# A nanobody against a helical face of 4-carboxymuconolactone decarboxylase

The surface this nanobody covers on bacterial 4-carboxymuconolactone decarboxylase is almost entirely helical. Near the N-terminus, alanines and a phenylalanine form a nonpolar patch bordered by acidic side chains, while helices from later in the chain bring arginine, glutamate and lysine alongside it. All structures and outcomes here come from computational prediction rather than measurement, so real binding may differ.

Target sequence: MDRIEAGRQVLRELMGEAFLEARDATRNDFNAAVQDYADDVCFGTVWSRPGIDRKTRSILNIAMLTALGRPNQLRSHIEGAINNGCTKDELREILLHTAVYAGLPAAVDAFRVAEEILRKKEML

Starting nanobody: QVQLVESGGGVVQAGGSLRLSCAASGSLRNLIAEAWYRQAPGNVRRLVAAIDAADGSLNYEDSVRGRFTISRDNAENTVSLQMNSLKPEDTAIYYCNVIRRDEDTGIPKSSWGQGTQVTVSS

Predicted complex (target, then binder):
């Protein structure tokens, strides 16, 4: 399995098949490079390293995406974290910790994103 | 919930043509894309052609570019795949796919048809 295919498999396990289907269906000559970069480098190389587990990587991304104000990517990575065993209580603690260092407004927004996903999954 | 029904599959000689049709019933709110996939025996399901809902742009698998045409009929709420210059390698089950954004979470969701068999004999 080459790195791009390995990266797509990691993405499938994190975000679900429909996420990949949406990316494939909307791929064009402009965005192809960033899709390939994500598959090759992000998921096929970094996420595929054994040094920390996928749950830990998702926690890091949740904190960073909250701080950066990236709600679309935040939704995807909260979904991925839950799929990889992150509990509602753990998600609360992650976002509270992030609030201390990224600020209350960013954290309140991230809580609303998390609530939407938790409700959809019948965890709230 | 969206229900998808494919039609137009069958058996055809190499070099021939078929037109697949996919009728959608139910709401198409928050549409991301409409697509055709195919799955040959022993292989994974692969994208054949797609329509990006944002601007109507078309995406084709390299092996079908110039031979297949995806199109949408808004009045009939259907998506079609015109397949010309068919080859034995095009033999597969063809699936209609609709991808929508979940209204509450923003996460993509797929709806699939049951599939229609296309067999291209040499």
């Amino acid at each position: 399995m080459d790195r791009i295919e390995a990266g797509r498999q990691v993405l499938r396990e994190l975000m679900g098949e429909a996420f990949l289907e949406a990316r494939d269906a909307t791929r064009n000559d402009f965005n192809a490079a960033v899709q390939d970069y994500a598959d090759d480098v992000c998921f096929g190389t970094v996420w595929s390293r054994p040094g920390i587990d996928r749950k830990t990587r998702s926690i890091l991304n949740i904190a960073m995406l909250t701080a950066l104000g990236r709600p679309n990517q935040l939704r995807s990575h909260i979904e991925g974290a839950i799929n990889n065993g992150c509990t509602k209580d753990e998600l609360r603690e992650i976002l509270l910790h992030t609030a201390v260092y990224a600020g209350l407004p960013a954290a309140v927004d991230a809580f609303r994103v998390a609530e939407e996903i938790l409700r959809k999954k019948e965890m709230l | 919930q969206v229900q998808l029904v494919e039609s137009g599959g069958g058996v055809v000689q190499a070099g021939g043509s078929l037109r697949l049709s996919c009728a959608a019933s139910g709401s198409l709110r928050n549409l991301i894309a409409e697509a055709w996939y195919r799955q040959a025996p022993g292989n994974v399901r692969r994208l054949v052609a797609a329509i990006d809902a944002a601007d109507g742009s078309l995406n084709y698998e390299d092996s079908v570019r110039g031979r297949f045409t995806i199109s949408r009929d808004n009045a009939e709420n259907t998506v079609s795949l015109q397949m010309n210059s068919l080859k034995p390698e095009d033999t597969a089950i063809y699936y209609c796919n609709v991808i929508r954004r979940d209204e509450d979470t923003g996460i993509p969701k797929s709806s699939w048809g049951q599939g229609t068999q296309v067999t291209v004999s040499s």

Numbering runs sequentially along each chain, without an antibody numbering scheme. At the start, the binder's Ile32 in CDR1, framework Leu47, and Ala50, Asp52 and Asn59 in CDR2 cover the target from Ala22 to Thr26. CDR3 lies over target Ala18, Phe19, Glu21 and Ala22 and reaches across to Arg75, Glu79, Ile117 and Lys120. Every mutation is in the binder, and each mutant is compared with its parent, the best design up to that point.

## p.Asp52Glu and p.Thr105Pro

Together, p.Asp52Glu and p.Thr105Pro are predicted to impair binding severely. In the parent, Asp52 rests on target Thr26, while Thr105 in CDR3 contacts target Ile117 and Lys120 and hydrogen-bonds through its backbone to Arg75. The mutant cannot be placed reliably. Proline may distort the loop, but either mutation could be responsible.

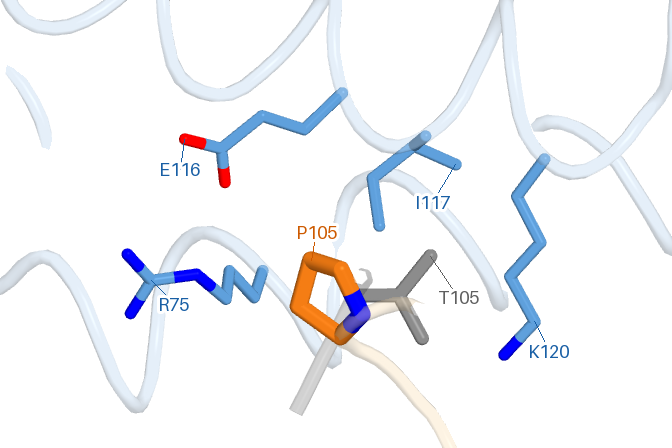
The p.Thr105Pro site, with the old side chain in gray, the new one in orange, and target Arg75, Glu116, Ile117 and Lys120 in blue. Only one of the repeated predictions is pictured each time, with dashes for its possible hydrogen bonds; the description keeps to bonds found in a majority of the models.

## p.Ile32Val

Shortening a CDR1 side chain with p.Ile32Val is expected to make little difference, and the parent stays. Isoleucine sits against target Ala22, whereas valine only grazes Ala22 and Thr26. This suggests that the isoleucine contact contributes little.

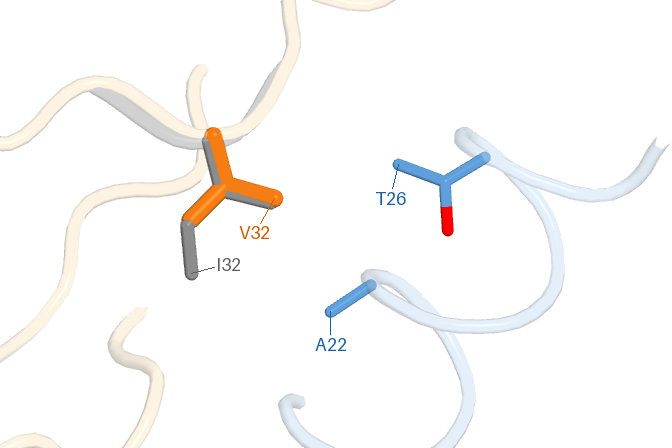
The p.Ile32Val mutation beside target Ala22 and Thr26.

## p.Ser110Met

With p.Ser110Met, the nanobody is far less likely to bind, by the model. The parent's Ser110, late in CDR3, hydrogen-bonds to target Glu21. Methionine is longer and has no hydroxyl to offer the carboxylate, which may be why no convincing complex emerges.

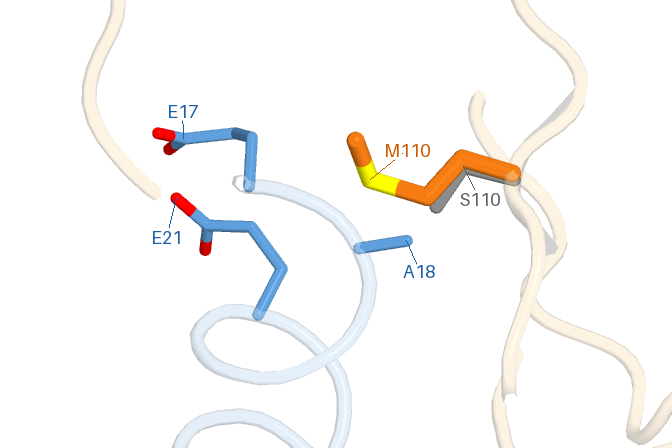
A view of p.Ser110Met with target Glu17, Ala18 and Glu21.

## p.Gly106Tyr and p.Ile107Met

The CDR3 pair p.Gly106Tyr and p.Ile107Met is predicted to improve binding, and this mutant becomes the parent. Glycine scarcely reaches target Arg75, whereas tyrosine lies against it, a common pairing for an aromatic ring. Next door, isoleucine's contact with target Glu79 gives way to methionine's with Met15 and Ser76.

The binder's Asp104 also settles against target Lys120, although Asp102 loses its salt bridge to that lysine, binder Thr105 loses its backbone bond to target Arg75, and binder Ile32 eases off target Ala22. Better side-chain packing probably outweighs these losses, but neither mutation can be credited alone.

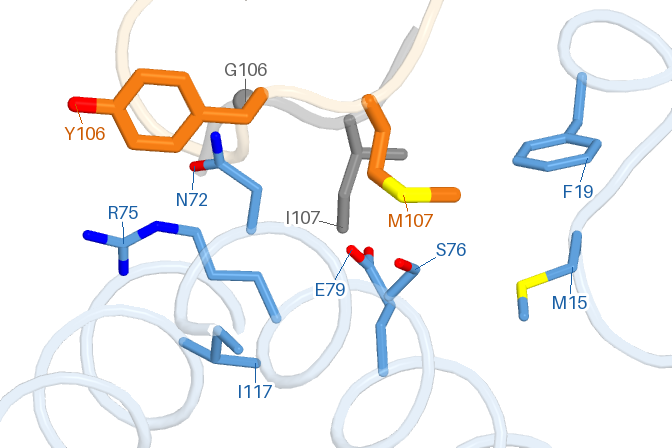
The p.Gly106Tyr and p.Ile107Met mutations among target residues including Met15, Arg75, Ser76 and Glu79.

## p.Ser110Arg

On this parent, p.Ser110Arg is expected to hurt badly. Arginine could in principle replace serine's hydrogen bond to target Glu21 with a salt bridge, yet the model finds no dependable binding mode. Complementary charge apparently cannot make up for the added bulk.

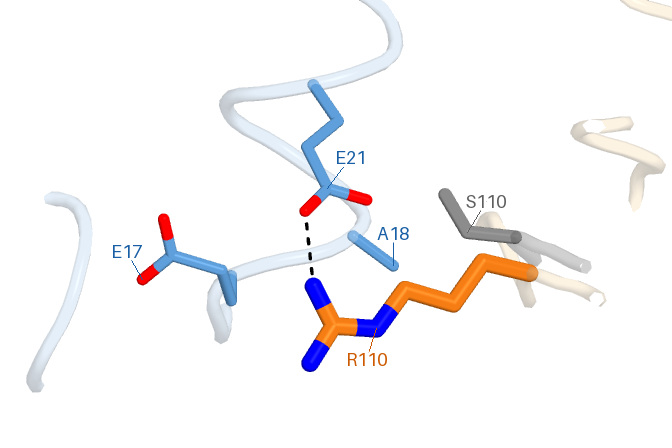
Target Glu17, Ala18 and Glu21 around p.Ser110Arg.

## p.Asp104Ala and p.Pro108Asp

The mutant carrying p.Asp104Ala and p.Pro108Asp is much less likely to bind, by the model, and its position on the target is uncertain. The parent's Asp104 forms a salt bridge with target Lys120, and its Pro108 nestles among target Ala18, Phe19 and Ala22. Burying a carboxylate on that nonpolar patch is a plausible cost, though it cannot be separated from the removal of the salt bridge.

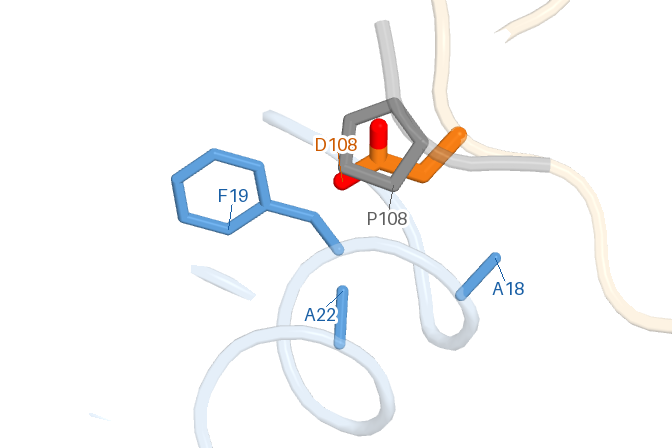
The p.Pro108Asp site with target Ala18, Phe19 and Ala22.

## p.Pro108Ser

By itself, p.Pro108Ser is predicted to impair binding greatly, leaving no trustworthy complex. Serine offers less nonpolar surface to target Ala18, Phe19 and Ala22, and it frees a backbone that proline restrains. The parent may depend on both properties of the ring.

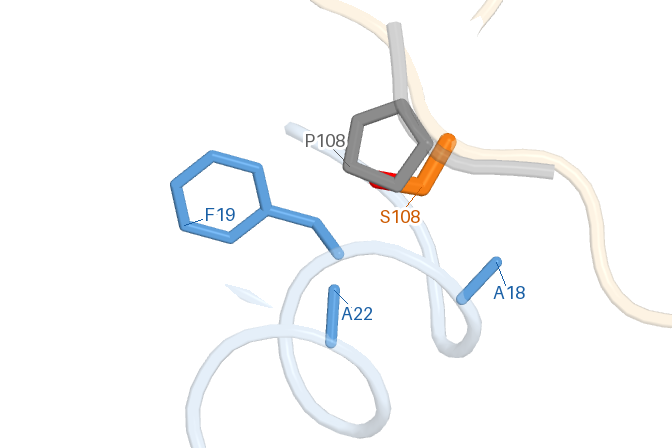
Target Ala18, Phe19 and Ala22 alongside p.Pro108Ser.

## p.Ser110Tyr

Introducing p.Ser110Tyr makes the design far less likely to bind, by the model. Tyrosine has a hydroxyl, but carries it much farther from the backbone than the serine that bonds to target Glu21. There is no reliable structure to inspect, although the methionine and arginine mutants likewise suggest limited room.

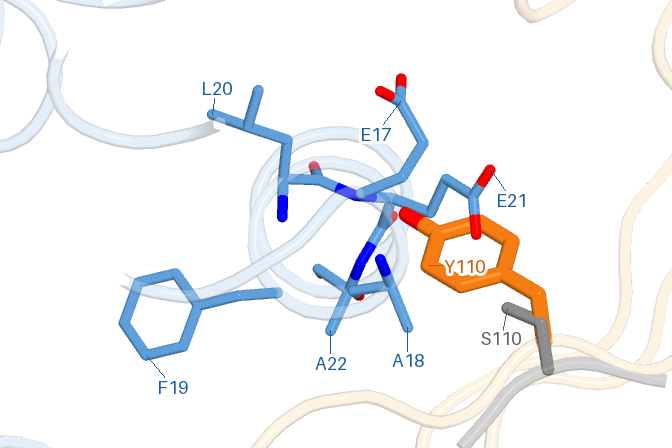
The p.Ser110Tyr mutant laid onto the parent's pose, with target residues Glu17 through Ala22.

## p.Ile99Glu

Near the start of CDR3, p.Ile99Glu is expected to hurt severely. The parent's isoleucine leans on target Glu21 and Ala22, and the mutant has no well-defined placement. Glutamate would remove hydrophobic contact and bring a negative charge beside target Glu21, both likely penalties.

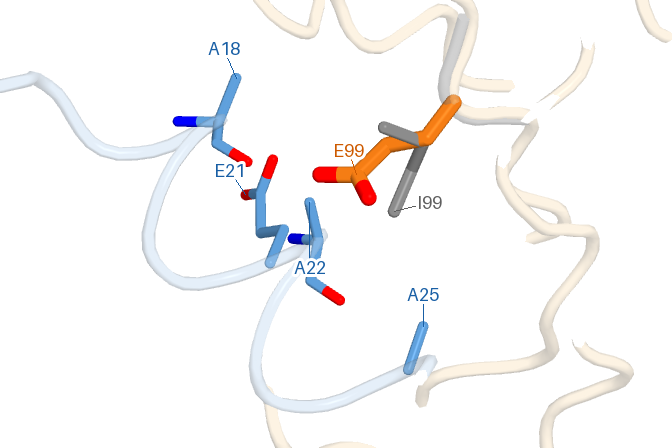
The p.Ile99Glu mutant superposed on the parent's pose, with target Ala18, Glu21, Ala22 and Ala25.

## p.Asp52Pro

In CDR2, p.Asp52Pro leaves predicted binding about the same and is not carried forward. Proline contacts target Thr26 as aspartate does, and binder Ile32 regains its contact with target Ala22. The carboxylate at this position therefore seems dispensable.

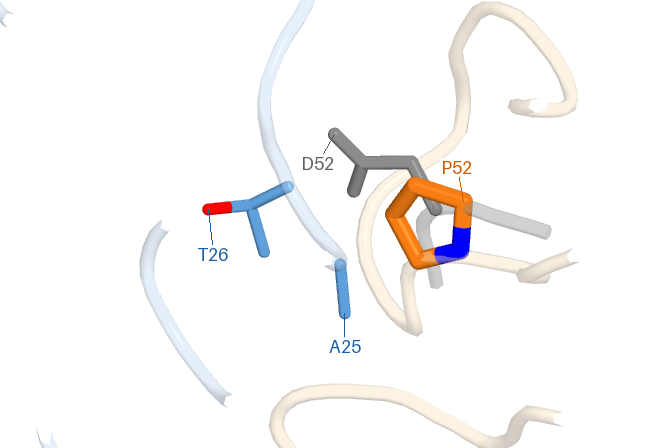
The p.Asp52Pro mutation next to target Ala25 and Thr26.

## p.Ala50Leu and p.Ile99Tyr

Combining p.Ala50Leu with p.Ile99Tyr is predicted to impair binding drastically. In the parent, Ala50 meets target Ala25, and Ile99 covers target Glu21 and Ala22. Both replacements are larger and might hold the nanobody off the helix, but the mutant yields no credible complex, and the share of each is unknown.

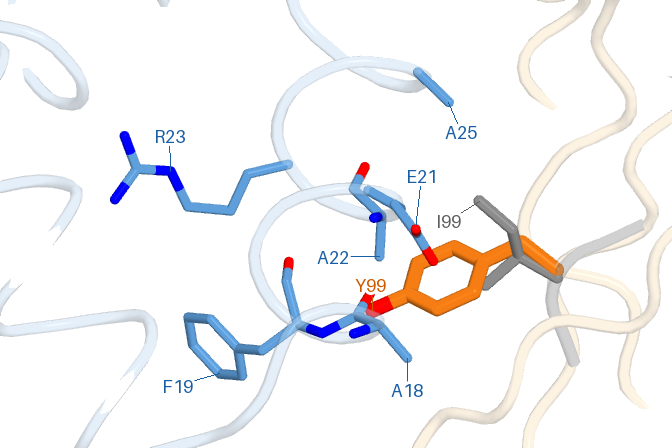
The p.Ile99Tyr site, with the mutant laid onto the parent's pose, near target residues including Glu21, Ala22 and Ala25.

## p.Ile32Val and p.Ser110Gly

The pairing of p.Ile32Val and p.Ser110Gly is expected to hurt. Binder residue 32 only skims target Ala22 and Thr26 either way, while glycine gives up the hydrogen bond to target Glu21 and merely brushes Ala18. Binder Met107 leaves target Met15, and target Lys120 trades close contact with binder Asp104 for contact with Thr105 and a salt bridge to Asp102. Since p.Ile32Val alone is neutral in the starting design, glycine is the likelier cause.

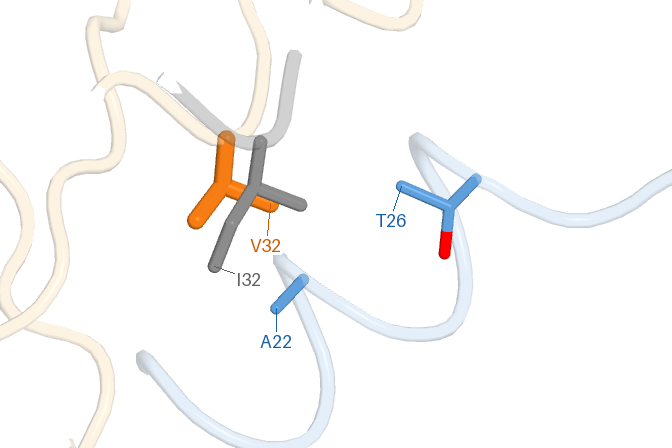
Target Ala22 and Thr26 at the p.Ile32Val site.

## p.Pro108Leu

The p.Pro108Leu mutant is less likely to bind, by the model. Leucine keeps proline's contacts with target Ala18 and Phe19 but misses Ala22. Binder Met107 also comes away from target Met15, and binder Thr105 replaces Asp104 against target Lys120. The setback is smaller than with serine, suggesting that nonpolar surface supplies part of what proline provides and ring shape the rest.

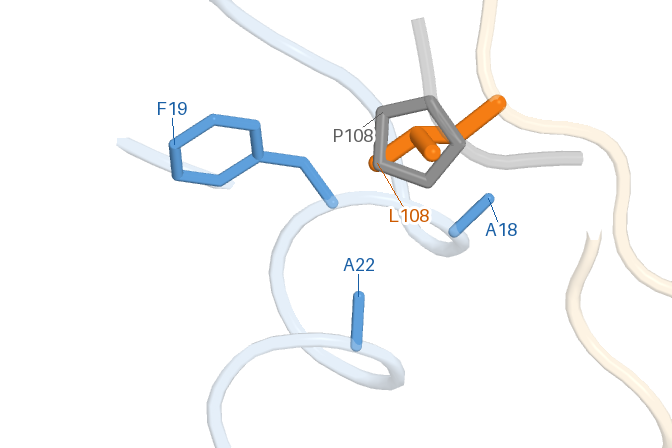
A view of p.Pro108Leu with target Ala18, Phe19 and Ala22.

## p.Lys109Arg

In CDR3, p.Lys109Arg is expected to help, and the mutant becomes the parent. Lysine makes only glancing contact with target Ala18, whereas arginine forms a salt bridge with target Glu79. The charge is unchanged, so the reach and hydrogen-bonding geometry of the guanidinium group probably matter. Elsewhere, binder Ile32 returns to target Ala22, binder Asp102 recovers its salt bridge with target Lys120, and the backbone of binder Asp104 bonds to target Arg75.

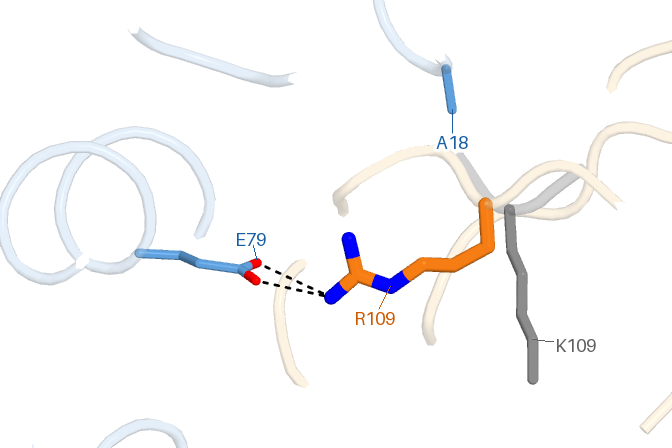
The p.Lys109Arg mutation with target Ala18 and Glu79.

## p.Met107Arg and p.Pro108Ile

Made together, p.Met107Arg and p.Pro108Ile are predicted to impair binding sharply. Methionine spans target Met15, Ser76 and Glu79; arginine retains only Glu79, gaining a salt bridge but approaching the like charge of target Lys121. Isoleucine preserves proline's contacts with target Ala18, Phe19 and Ala22.

The binder's Ile32, Asp102 and Asp104 lose the interactions gained with p.Lys109Arg, while its Thr105 picks up target Lys120 and its Ser110 picks up target Ala18. Lost methionine packing, repulsion and an altered loop could all contribute.

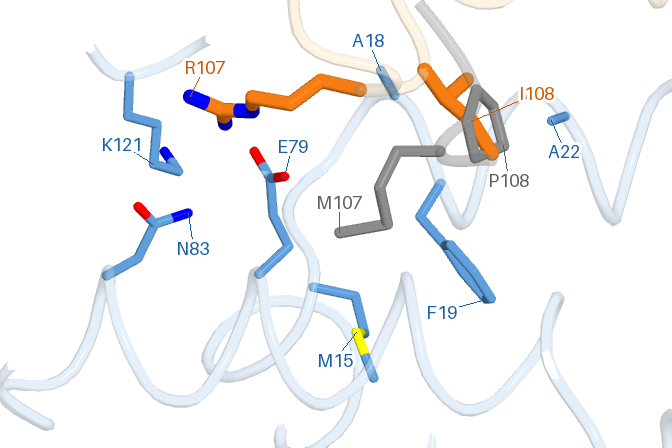
The p.Met107Arg and p.Pro108Ile mutations among target residues including Met15, Phe19, Glu79 and Lys121.

## p.Asp104Val

With p.Asp104Val, the nanobody is far more likely to bind, by the model, and this mutant is the new parent. Valine gives up aspartate's salt bridge to target Lys120 but still lies against that residue, keeps the backbone bond to target Arg75, and adds contacts with Glu116 and Ile117. Binder Asp102, already paired with target Lys120, now fits closely against it, and binder Thr105 reaches target Ile117. Despite the surrounding charges, this spot seems to reward a compact hydrophobic group.

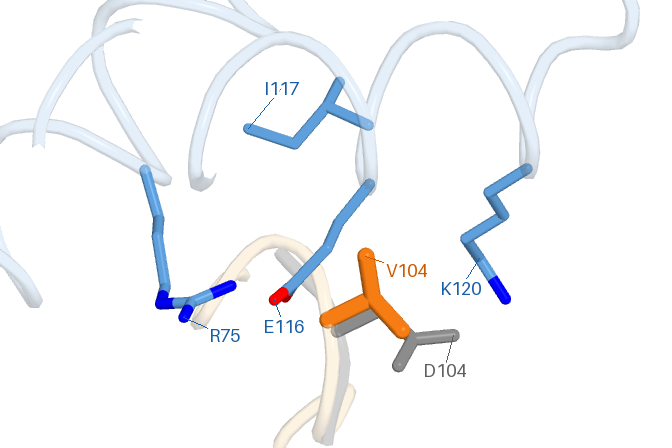
Target Arg75, Glu116, Ile117 and Lys120 around p.Asp104Val.

## p.Val104Leu

Extending that side chain with p.Val104Leu is expected to hurt, so valine stays. Leucine has the same target partners and backbone bond, but its neighbours loosen: binder Asp102, Thr105 and Tyr106 lose close contact with target Lys120, Ile117 and Arg75, respectively. The larger side chain may prop the loop away from the surface.

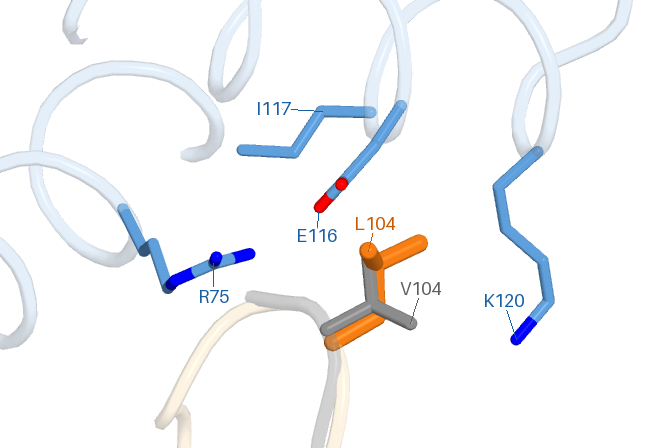
The p.Val104Leu site with target Arg75, Glu116, Ile117 and Lys120.

## p.Tyr106Leu and p.Ser110His

The mutant with p.Tyr106Leu and p.Ser110His is much less likely to bind, by the model. Leucine, like the parent's tyrosine, contacts target Asn72 and Arg75. Histidine keeps the hydrogen bond to target Glu21 and presses against it and Ala18, while binder Tyr37 also reaches that glutamate. These contacts do not explain the result. Other large residues at binder position 110 fare poorly, but loss of the aromatic ring may matter too.

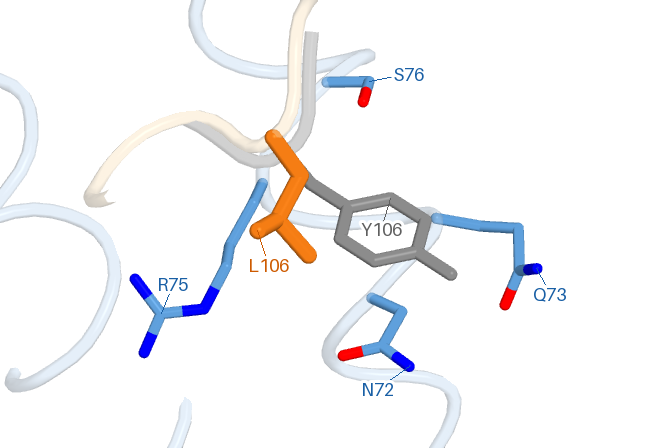
The p.Tyr106Leu mutation beside target Asn72, Gln73, Arg75 and Ser76.

## The design with p.Asp104Val, p.Gly106Tyr, p.Ile107Met and p.Lys109Arg

The best design overall carries these four CDR3 mutations. By the model, it is far more likely to bind than the starting nanobody, and its interface is predicted with confidence.

Final sequence: QVQLVESGGGVVQAGGSLRLSCAASGSLRNLIAEAWYRQAPGNVRRLVAAIDAADGSLNYEDSVRGRFTISRDNAENTVSLQMNSLKPEDTAIYYCNVIRRDEVTYMPRSSWGQGTQVTVSS

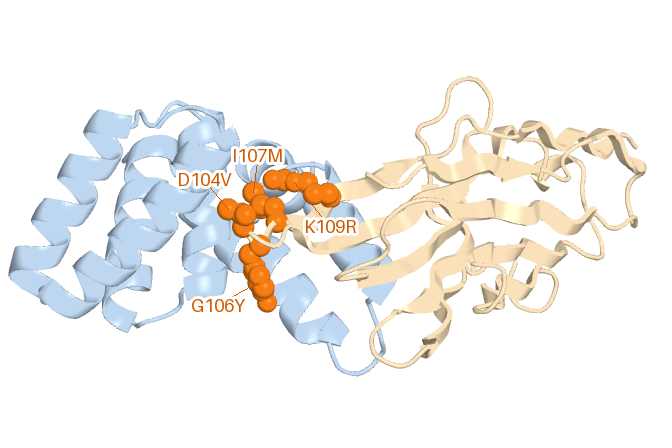
The whole final complex, with the target in pale blue, the binder in pale orange, and side chains that differ from the start as orange spheres.

## What this target wants from a binder

On the target's Ala18 to Ala22 stretch, the predictions favor a close fit by modest CDR3 side chains: hydrophobic Ile99, Pro108 on the nonpolar patch, and a small hydrogen-bond donor, Ser110, facing target Glu21.

Across the neighbouring helices, they favor compact valine at binder position 104 against target Glu116, Ile117 and Lys120, and the binder pair Tyr106 and Met107 over target Arg75, Met15 and Ser76. Binder Asp102 and Arg109 supply complementary charges to target Lys120 and Glu79, respectively, while binder Thr105 hydrogen-bonds to target Ser76 and Glu79 in the final complex. Binder positions 32 and 52 appear more forgiving, accepting valine and proline.

The predictions argue against replacing the binder's Pro108, enlarging its Ser110 or Val104, or putting an acid at its position 99. Mutants with bulk at both binder positions 50 and 99, proline at 105, arginine at 107 or glycine at 110 also fare poorly, though that evidence comes only from paired mutations. Overall, the predictions favor fitting the shape of these helices first, and adding a charge pair only where it preserves that fit.